# Designing a minibinder for a surface-adhesin protein E-like domain

The target is the surface-adhesin protein E-like domain-containing protein from Cyanophyceae.

Target sequence: MLQRLYRIVPLPFITLILVSGLEPVSAEETLIDAQCQLYPPINVTANCSVASFIDPAKVEIYNDDRKFWRRVDYYRRGSDRNQITRSLLYENVDCIERKIATLRTIDYSRTGQYSQIKPLKFILPEQQTGAQKNIVSFVCNLQ

Starting binder sequence: MDLPDPINLDKIKSKEDLKEYLRETLDFKYADELTDEQLENVKKGLKIFQENIDKAELSIRYGNGNLEVIIRFDSGEIIRIGA

Structure prediction before any mutation:
């Protein structure tokens, strides 16, 4: 019986090495918010116009603050090649007051890039969008 | 997803350093397409931004060979580099 438990250890270890080599855990970003035809969406890229993702393993914790990159994918079907298709936002959330600030943005289109570095300016809970409220709740409930 | 490293500007001594900073820290994919004049404008903008880091917003837009570098201060003042 114990010899069979030792066989299990090699299999999980080998599986973890292969999975780690592909980085699915470190590449797993959580869908935080989206505008979709159905909720929860079965196929985000087909059923949604925009989706936000956060990798919880990369959320930096500083006492009551959370700092993180959020990825926004735009699944636009239009022909405008200058439209933004992806945004990366570096955000700071204060979990005591539940307020959020955007410190950096990087917007990508097929033809160019628009980057901003911003001073720290918090948006208070009463001024937050539904997406921002979801983001604040997600990062503040992480353990 | 690879996260850009928010490094300050003290390490930029040459044109090649500036291109490396743009690629690595700002995830600026068009760094090698900038002309020398455009690179100098980016450097000026970064320096003004660094000197005013808590009071200003830096914007860098590039597309189709055109570069815009804009500093917007909390006061409402706007500086367009190389306009």
């Amino acid at each position: 019986m114990l010899q069979r438990l030792y066989r299990i250890v090699p299999l999980p270890f080998i599986t973890l090495i292969l999975v780690s080599g592909l980085e699915p855990v470190s590449a797993e970003e959580t869908l935080i918010d989206a505008q979709c035809q159905l909720y929860p969406p079965i196929n985000v890229t087909a059923n949604c116009s925009v989706a936000s993702f956060i990798d919880p393993a990369k959320v930096e914790i500083y006492n009551d603050d959370r700092k993180f990159w959020r990825r926004v994918d735009y699944y636009r079907r239009g022909s405008d090649r200058n439209q933004i298709t992806r945004s990366l936002l570096y955000e700071n959330v204060d979990c005591i007051e539940r307020k959020i600030a955007t410190l950096r943005t990087i917007d990508y289109s097929r033809t160019g890039q628009y980057s901003q570095i911003k001073p720290l300016k918090f948006i208070l809970p009463e001024q937050q969008t539904g997406a921002q409220k979801n983001i604040v709740s997600f990062v503040c409930n992480l353990q | 997803m690879d996260l850009p490293d928010p490094i300050n500007l003290d390490k930029i001594k040459s044109k090649e350093d500036l291109k490396e900073y743009l690629r690595e820290t700002l995830d600026f994919k068009y760094a090698d397409e900038l002309t020398d004049e455009q690179l100098e404008n980016v450097k000026k903008g970064l320096k003004i931004f660094q000197e005013n880091i808590d009071k200003a917003e830096l914007s860098i837009r590039y597309g189709n060979g055109n570069l815009e570098v804009i500093i917007r201060f909390d006061s409402g003042e706007i500086i367009r580099i190389g306009a």

All structures and binding outcomes here are computed predictions rather than laboratory measurements.

## The binder's N-terminal loop and first strand

Q: Binder L3 rests against target W69, L26 grazes target S115 and I117, and R61 lies on target Y114. What does L3M + L26V + R61H do?

A: It is predicted to be strongly deleterious, so the starting binder remains the working design. H61 still meets Y114, but M3 leaves W69 and binder S59 loses its hydrogen bond to Y114. Both losses may contribute.

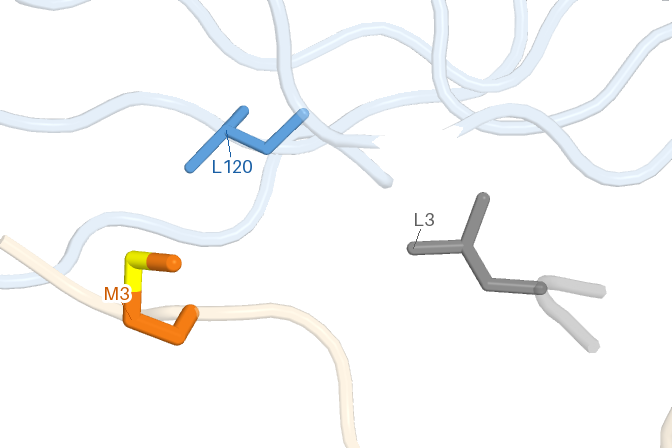
L3M with target L120, the old binder overlaid on the new pose; old side chains are gray, new ones orange and target residues blue. Only one of the repeated predictions is pictured each time, with dashes for its possible hydrogen bonds; the discussion ignores those that don't recur across predictions.

Q: Binder L58 lies against target I117 and pairs with its backbone. What if it changes alongside L3 and L26, in L3R + L26I + L58M?

A: Strongly deleterious is the prediction. The binder shifts, with R3 against target L120 and I26 against S115 and I117. M58 keeps the backbone bond but loses the packing, suggesting that branched leucine fits better there.

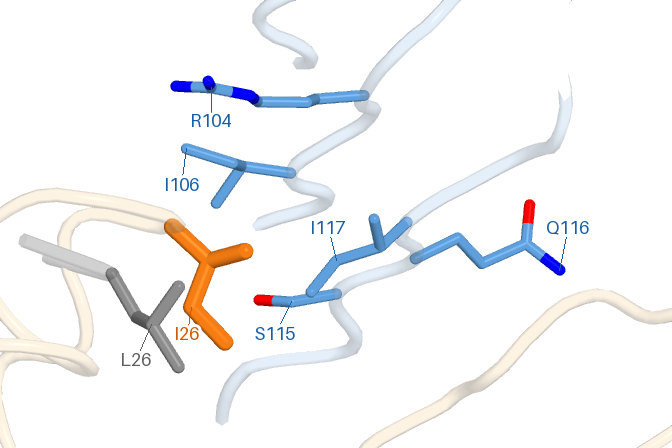
L26I with target R104, I106, S115 and I117.

Q: Binder F28 leans on target Q113, and S59 hydrogen-bonds to target Y114 and Q116. How does L3W + F28S + S59L fare?

A: This variant is predicted to be severely deleterious. No reliable binding arrangement emerges, so the cause is uncertain, though leucine cannot make serine's side-chain hydrogen bonds.

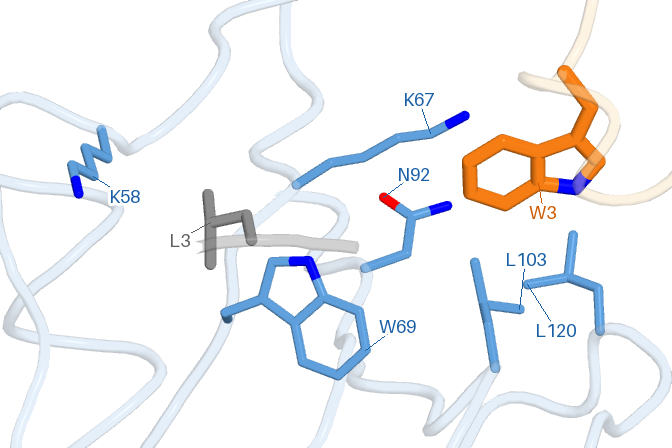
L3W overlaid on the earlier pose, with target K67, W69 and L120.

## The loops facing target R104, Y108 and Q113

Q: Binder P4 and P6 only brush target R104, as D54 does target P119. What follows from P4I + P6Y + D54M?

A: The set is predicted to be neutral and is not kept. Y6 settles against R104 and binder D27 gains a salt bridge to it, but contacts with target W69 and Y108 are lost. Gains and losses may cancel.

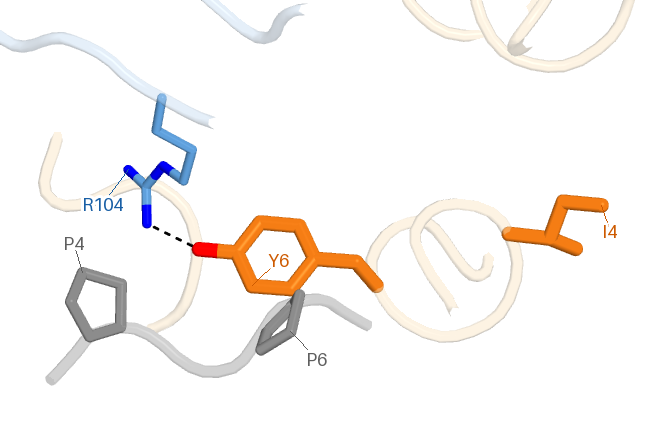
P6Y and P4I with target R104, the old binder overlaid on the new pose.

Q: Binder Y62 pairs its backbone with target Q113, the residue under F28. With P6 also changing, what does P6R + F28Q + Y62F do?

A: The predicted effect is strongly deleterious. F62 keeps the backbone bond, but the binder moves, Q28 scarcely reaches Q113 and R6 finds no lasting partner. Losing the ring at 28 may loosen this loop.

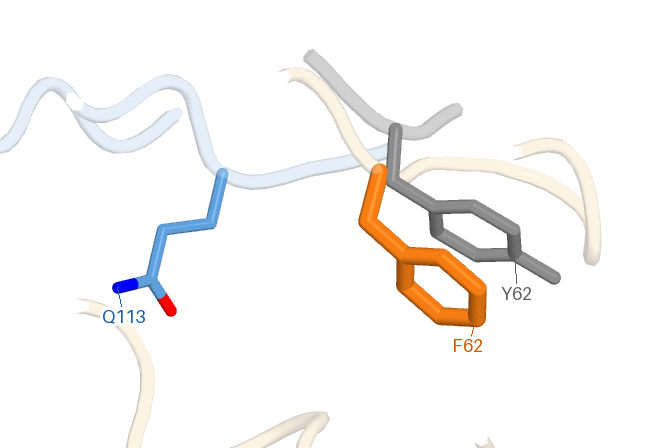
Y62F with target Q113.

Q: Binder K29 lies along target Y108, Y30 covers target G112 and Q113, and S59 bonds to target Y114 and Q116. What about K29L + Y30F + S59Q?

A: It is predicted to be deleterious. L29 and F30 preserve their predecessors' contacts, while Q59 loses both hydrogen bonds. Glutamine may be too long for serine's place.

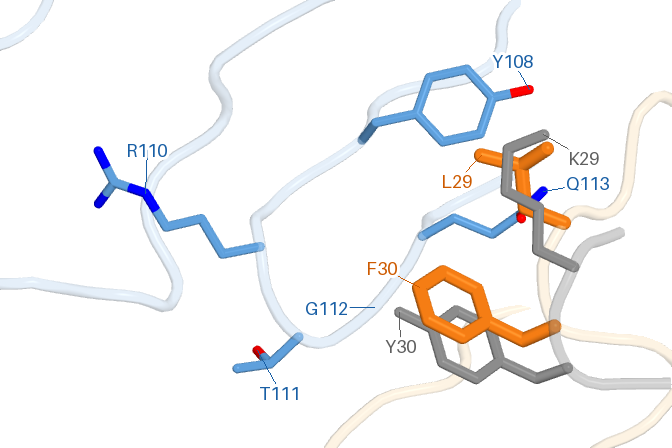
Y30F and K29L with target Y108, G112 and Q113.

Q: Binder D5 skims target R104, while L3 meets target W69 and Y62 pairs with target Q113. How does L3E + D5N + Y62F fare?

A: A large deleterious effect is predicted. N5 hydrogen-bonds to R104 and the backbone of target K118, but the binder shifts and both M1 and E3 lose W69. The new bonds apparently do not compensate.

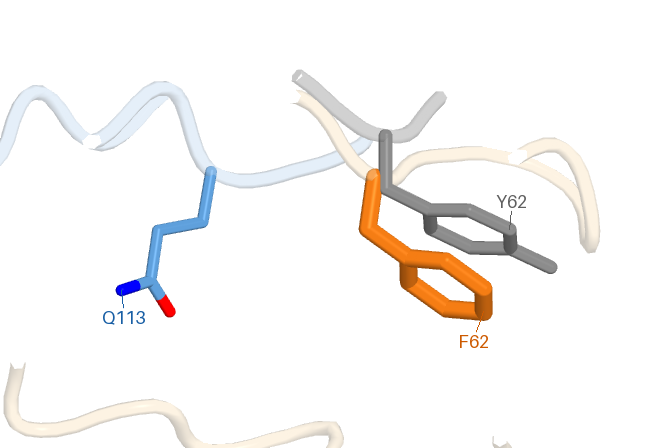
Y62F beside target Q113.

## The two ends of the binder's first strand

Q: Binder E57 and D74 form salt bridges with target K118 and K121, respectively, and F28 touches target Q113. What does F28N + E57D + D74S do?

A: It is predicted to be highly deleterious, with no dependable model of the complex. Shortening one acid and removing another could weaken both bridges, though the lost ring may also matter.

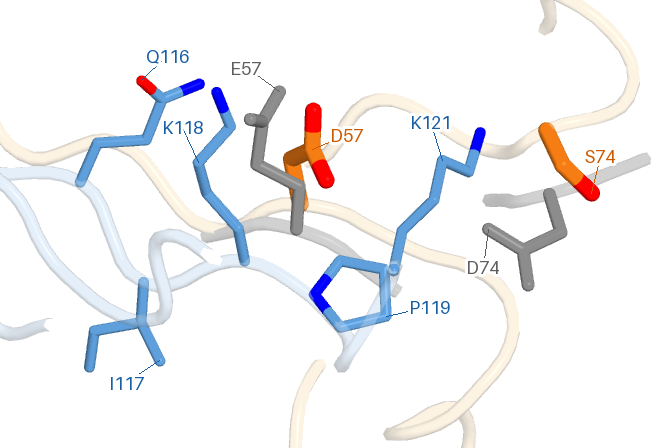
E57D and D74S with target Q116, K118 and K121.

Q: Binder G63 and N64 make only glancing contact with target T111, as D5 does with target R104. What comes of D5N + G63E + N64E?

A: This variant is predicted to be strongly beneficial and becomes the working design. E63 hydrogen-bonds to target S109, T111 and Y114. E64 forms a salt bridge with target R81 and pairs with the backbone of T111. Carboxylates suit these hydroxyls and the arginine, and N5 has no stable contact, so the glutamates are the likely explanation, though neither is tested alone.

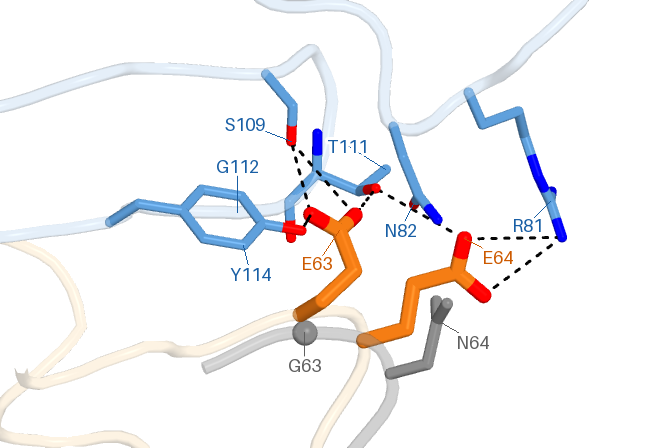
G63E and N64E with target R81, S109, T111 and Y114.

Q: Binder D2 now forms a salt bridge with target K67, as E64 does with R81, and Y62 still pairs with target Q113. What about D2S + Y62F + E64N?

A: The changes are predicted to be deleterious. Backbone pairing survives at 62 and 64, but both salt bridges disappear, suggesting that one or both charges help.

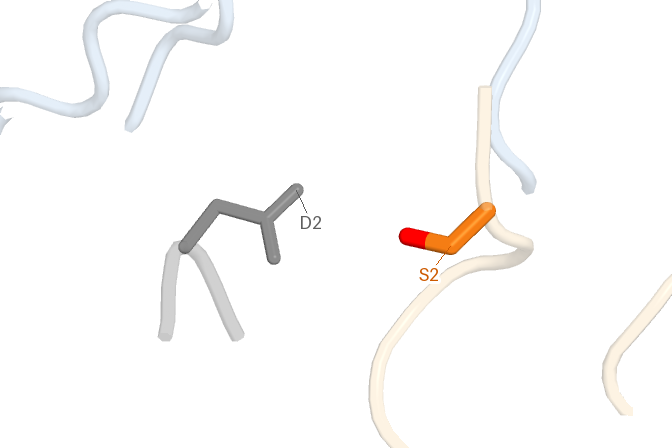
D2S, the old binder overlaid on the new pose, with no target residue near enough to draw.

Q: Binder R61 and E63 both contact target Y114, on either side of Y62. How does R61L + Y62F + E63K fare?

A: The prediction is strongly deleterious. L61 and F62 keep the earlier contacts, but K63 only rests on target N82. Lysine cannot accept glutamate's hydrogen bonds, and nearby target R81 may repel it.

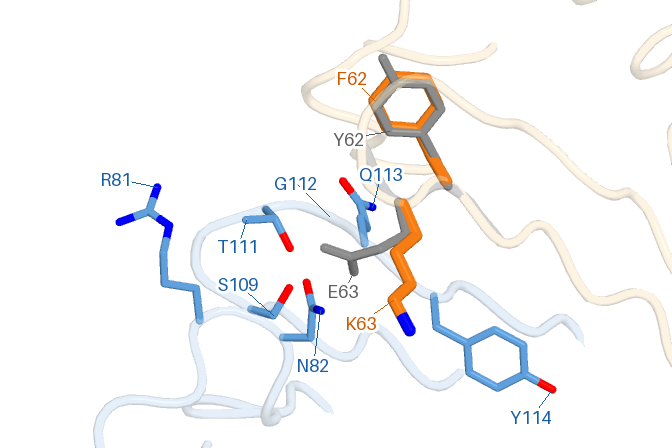
E63K and Y62F with target R81, N82, Q113 and Y114.

## Along the target strand from G112 to K118

Q: Binder Y30 hydrogen-bonds to the backbone of target G112, while L58 and Y62 pair with target I117 and Q113. What does Y30W + L58Y + Y62T do?

A: It is predicted to be severely deleterious, and the binder cannot be placed reliably. No contacts explain this, though larger rings at 30 and 58 might crowd the fold or interface.

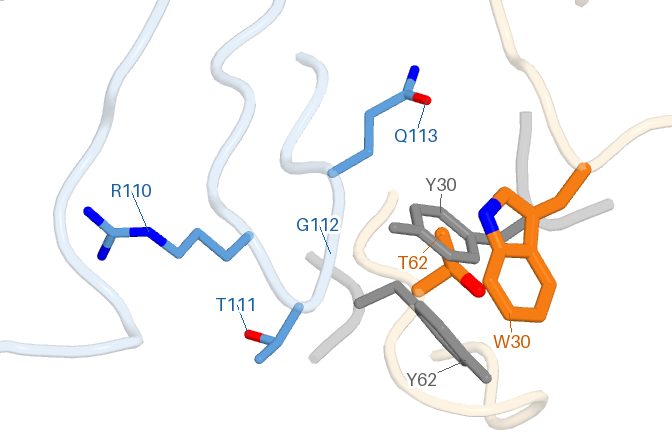
Y62T and Y30W with target T111, G112 and Q113.

Q: Binder L3 now lacks a steady partner, Y62 pairs with target Q113, and E64 holds target R81 and T111. What follows from L3Q + Y62S + E64S?

A: A strongly deleterious result is predicted. S62 keeps its backbone bond, but S64 loses R81 and hardly reaches T111. Serine probably lacks the length and charge that suit 64.

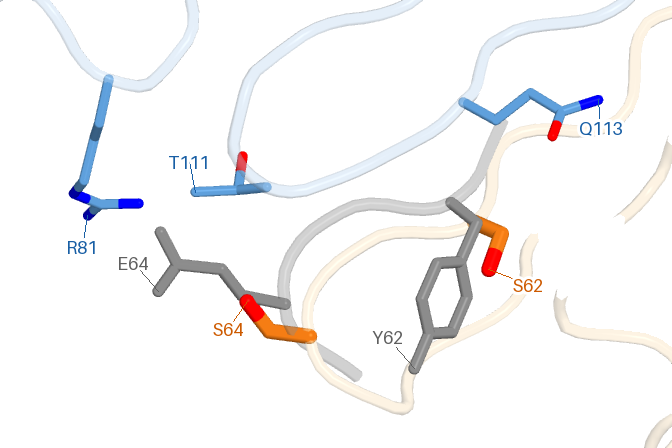
Y62S and E64S with target R81, T111 and Q113.

Q: Binder I60 pairs with target S115, F28 meets target Q113, and E63 bonds to target S109, T111 and Y114. What about F28Y + I60S + E63K?

A: This set is predicted to be highly deleterious and yields no trustworthy pose. Besides the charge reversal at 63, losing a hydrophobic, strand-favoring isoleucine may destabilize the pairing.

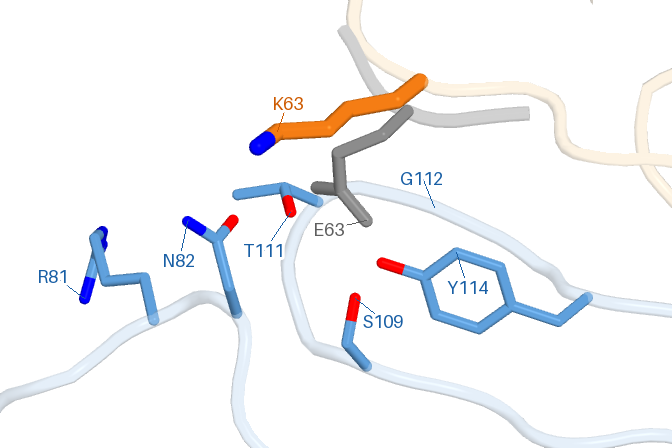
E63K with target R81, S109, T111 and Y114.

## The target face around W69 and R104

Q: Binder D27 forms a salt bridge with target R104, Y30 covers target G112 and Q113, and E57 hydrogen-bonds to target Q116. How does D27L + Y30H + E57W fare?

A: It is predicted to be strongly deleterious. L27 contacts target W69 and I106, and W57 lies over Q116 and K118, but H30 makes little contact. The added nonpolar surface seems a poor trade for the lost polar bonds.

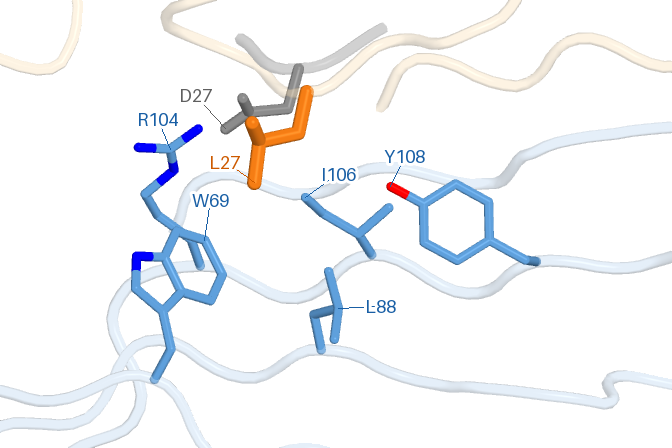
D27L with target W69, R104, I106 and Y108.

Q: Binder L3 has no lasting contact, T25 makes a backbone hydrogen bond to target R104, and A56 brushes target I117 and P119. What does L3E + T25S + A56V do?

A: The variant is predicted to be beneficial and becomes the working design. E3 hydrogen-bonds to the target's Y62 despite the like charge of target E60, and binder M1 and D2 engage target W69. S25 keeps its bond and V56 stays peripheral. A better-seated N-terminus may explain the gain, but L3E also appears in an earlier losing variant, so any benefit likely depends on context.

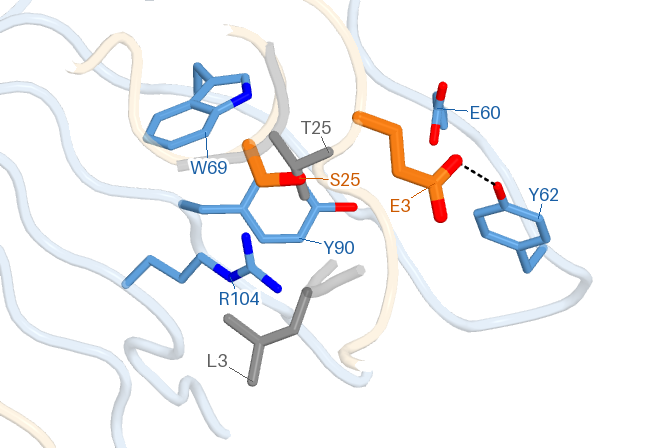
L3E and T25S with target E60, Y62, W69 and R104, the old binder overlaid on the new pose.

## The whole interface

The best design carries L3E + D5N + T25S + A56V + G63E + N64E and is predicted to bind far better than the start.

Final sequence: MDEPNPINLDKIKSKEDLKEYLRESLDFKYADELTDEQLENVKKGLKIFQENIDKVELSIRYEEGNLEVIIRFDSGEIIRIGA

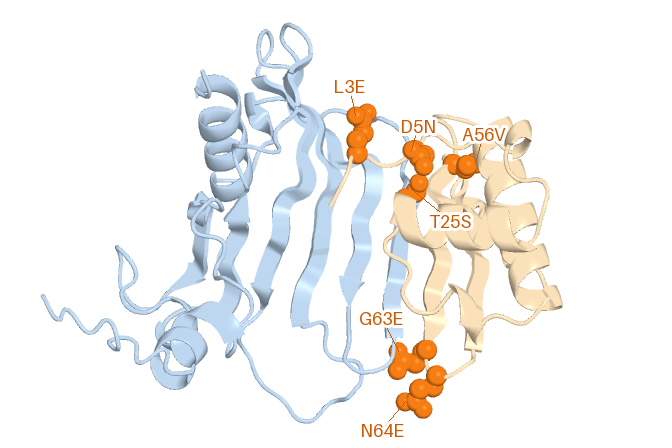
The final complex, with the target pale blue, the binder pale orange and changed side chains as orange spheres.

The predictions favor a binder strand whose residues 58, 60, 62 and 64 pair with the backbone of target I117, S115, Q113 and T111. Acids suit both ends: E63 near target T111 and Y114, E64 at target R81, and E57 and D74 at target K118 and K121.

Alongside, they favor a small, polar S59, aromatic F28 and Y30 over target Q113, D27 within reach of target Y108 or R104, and an N-terminal loop against target W69.

Changes to avoid, though all are tested only in groups, include lysine at 63, neutral residues at 64, longer side chains at 59 and polar replacements for F28. Every variant replacing binder Y62 is also predicted to bind worse, even when its backbone bond survives.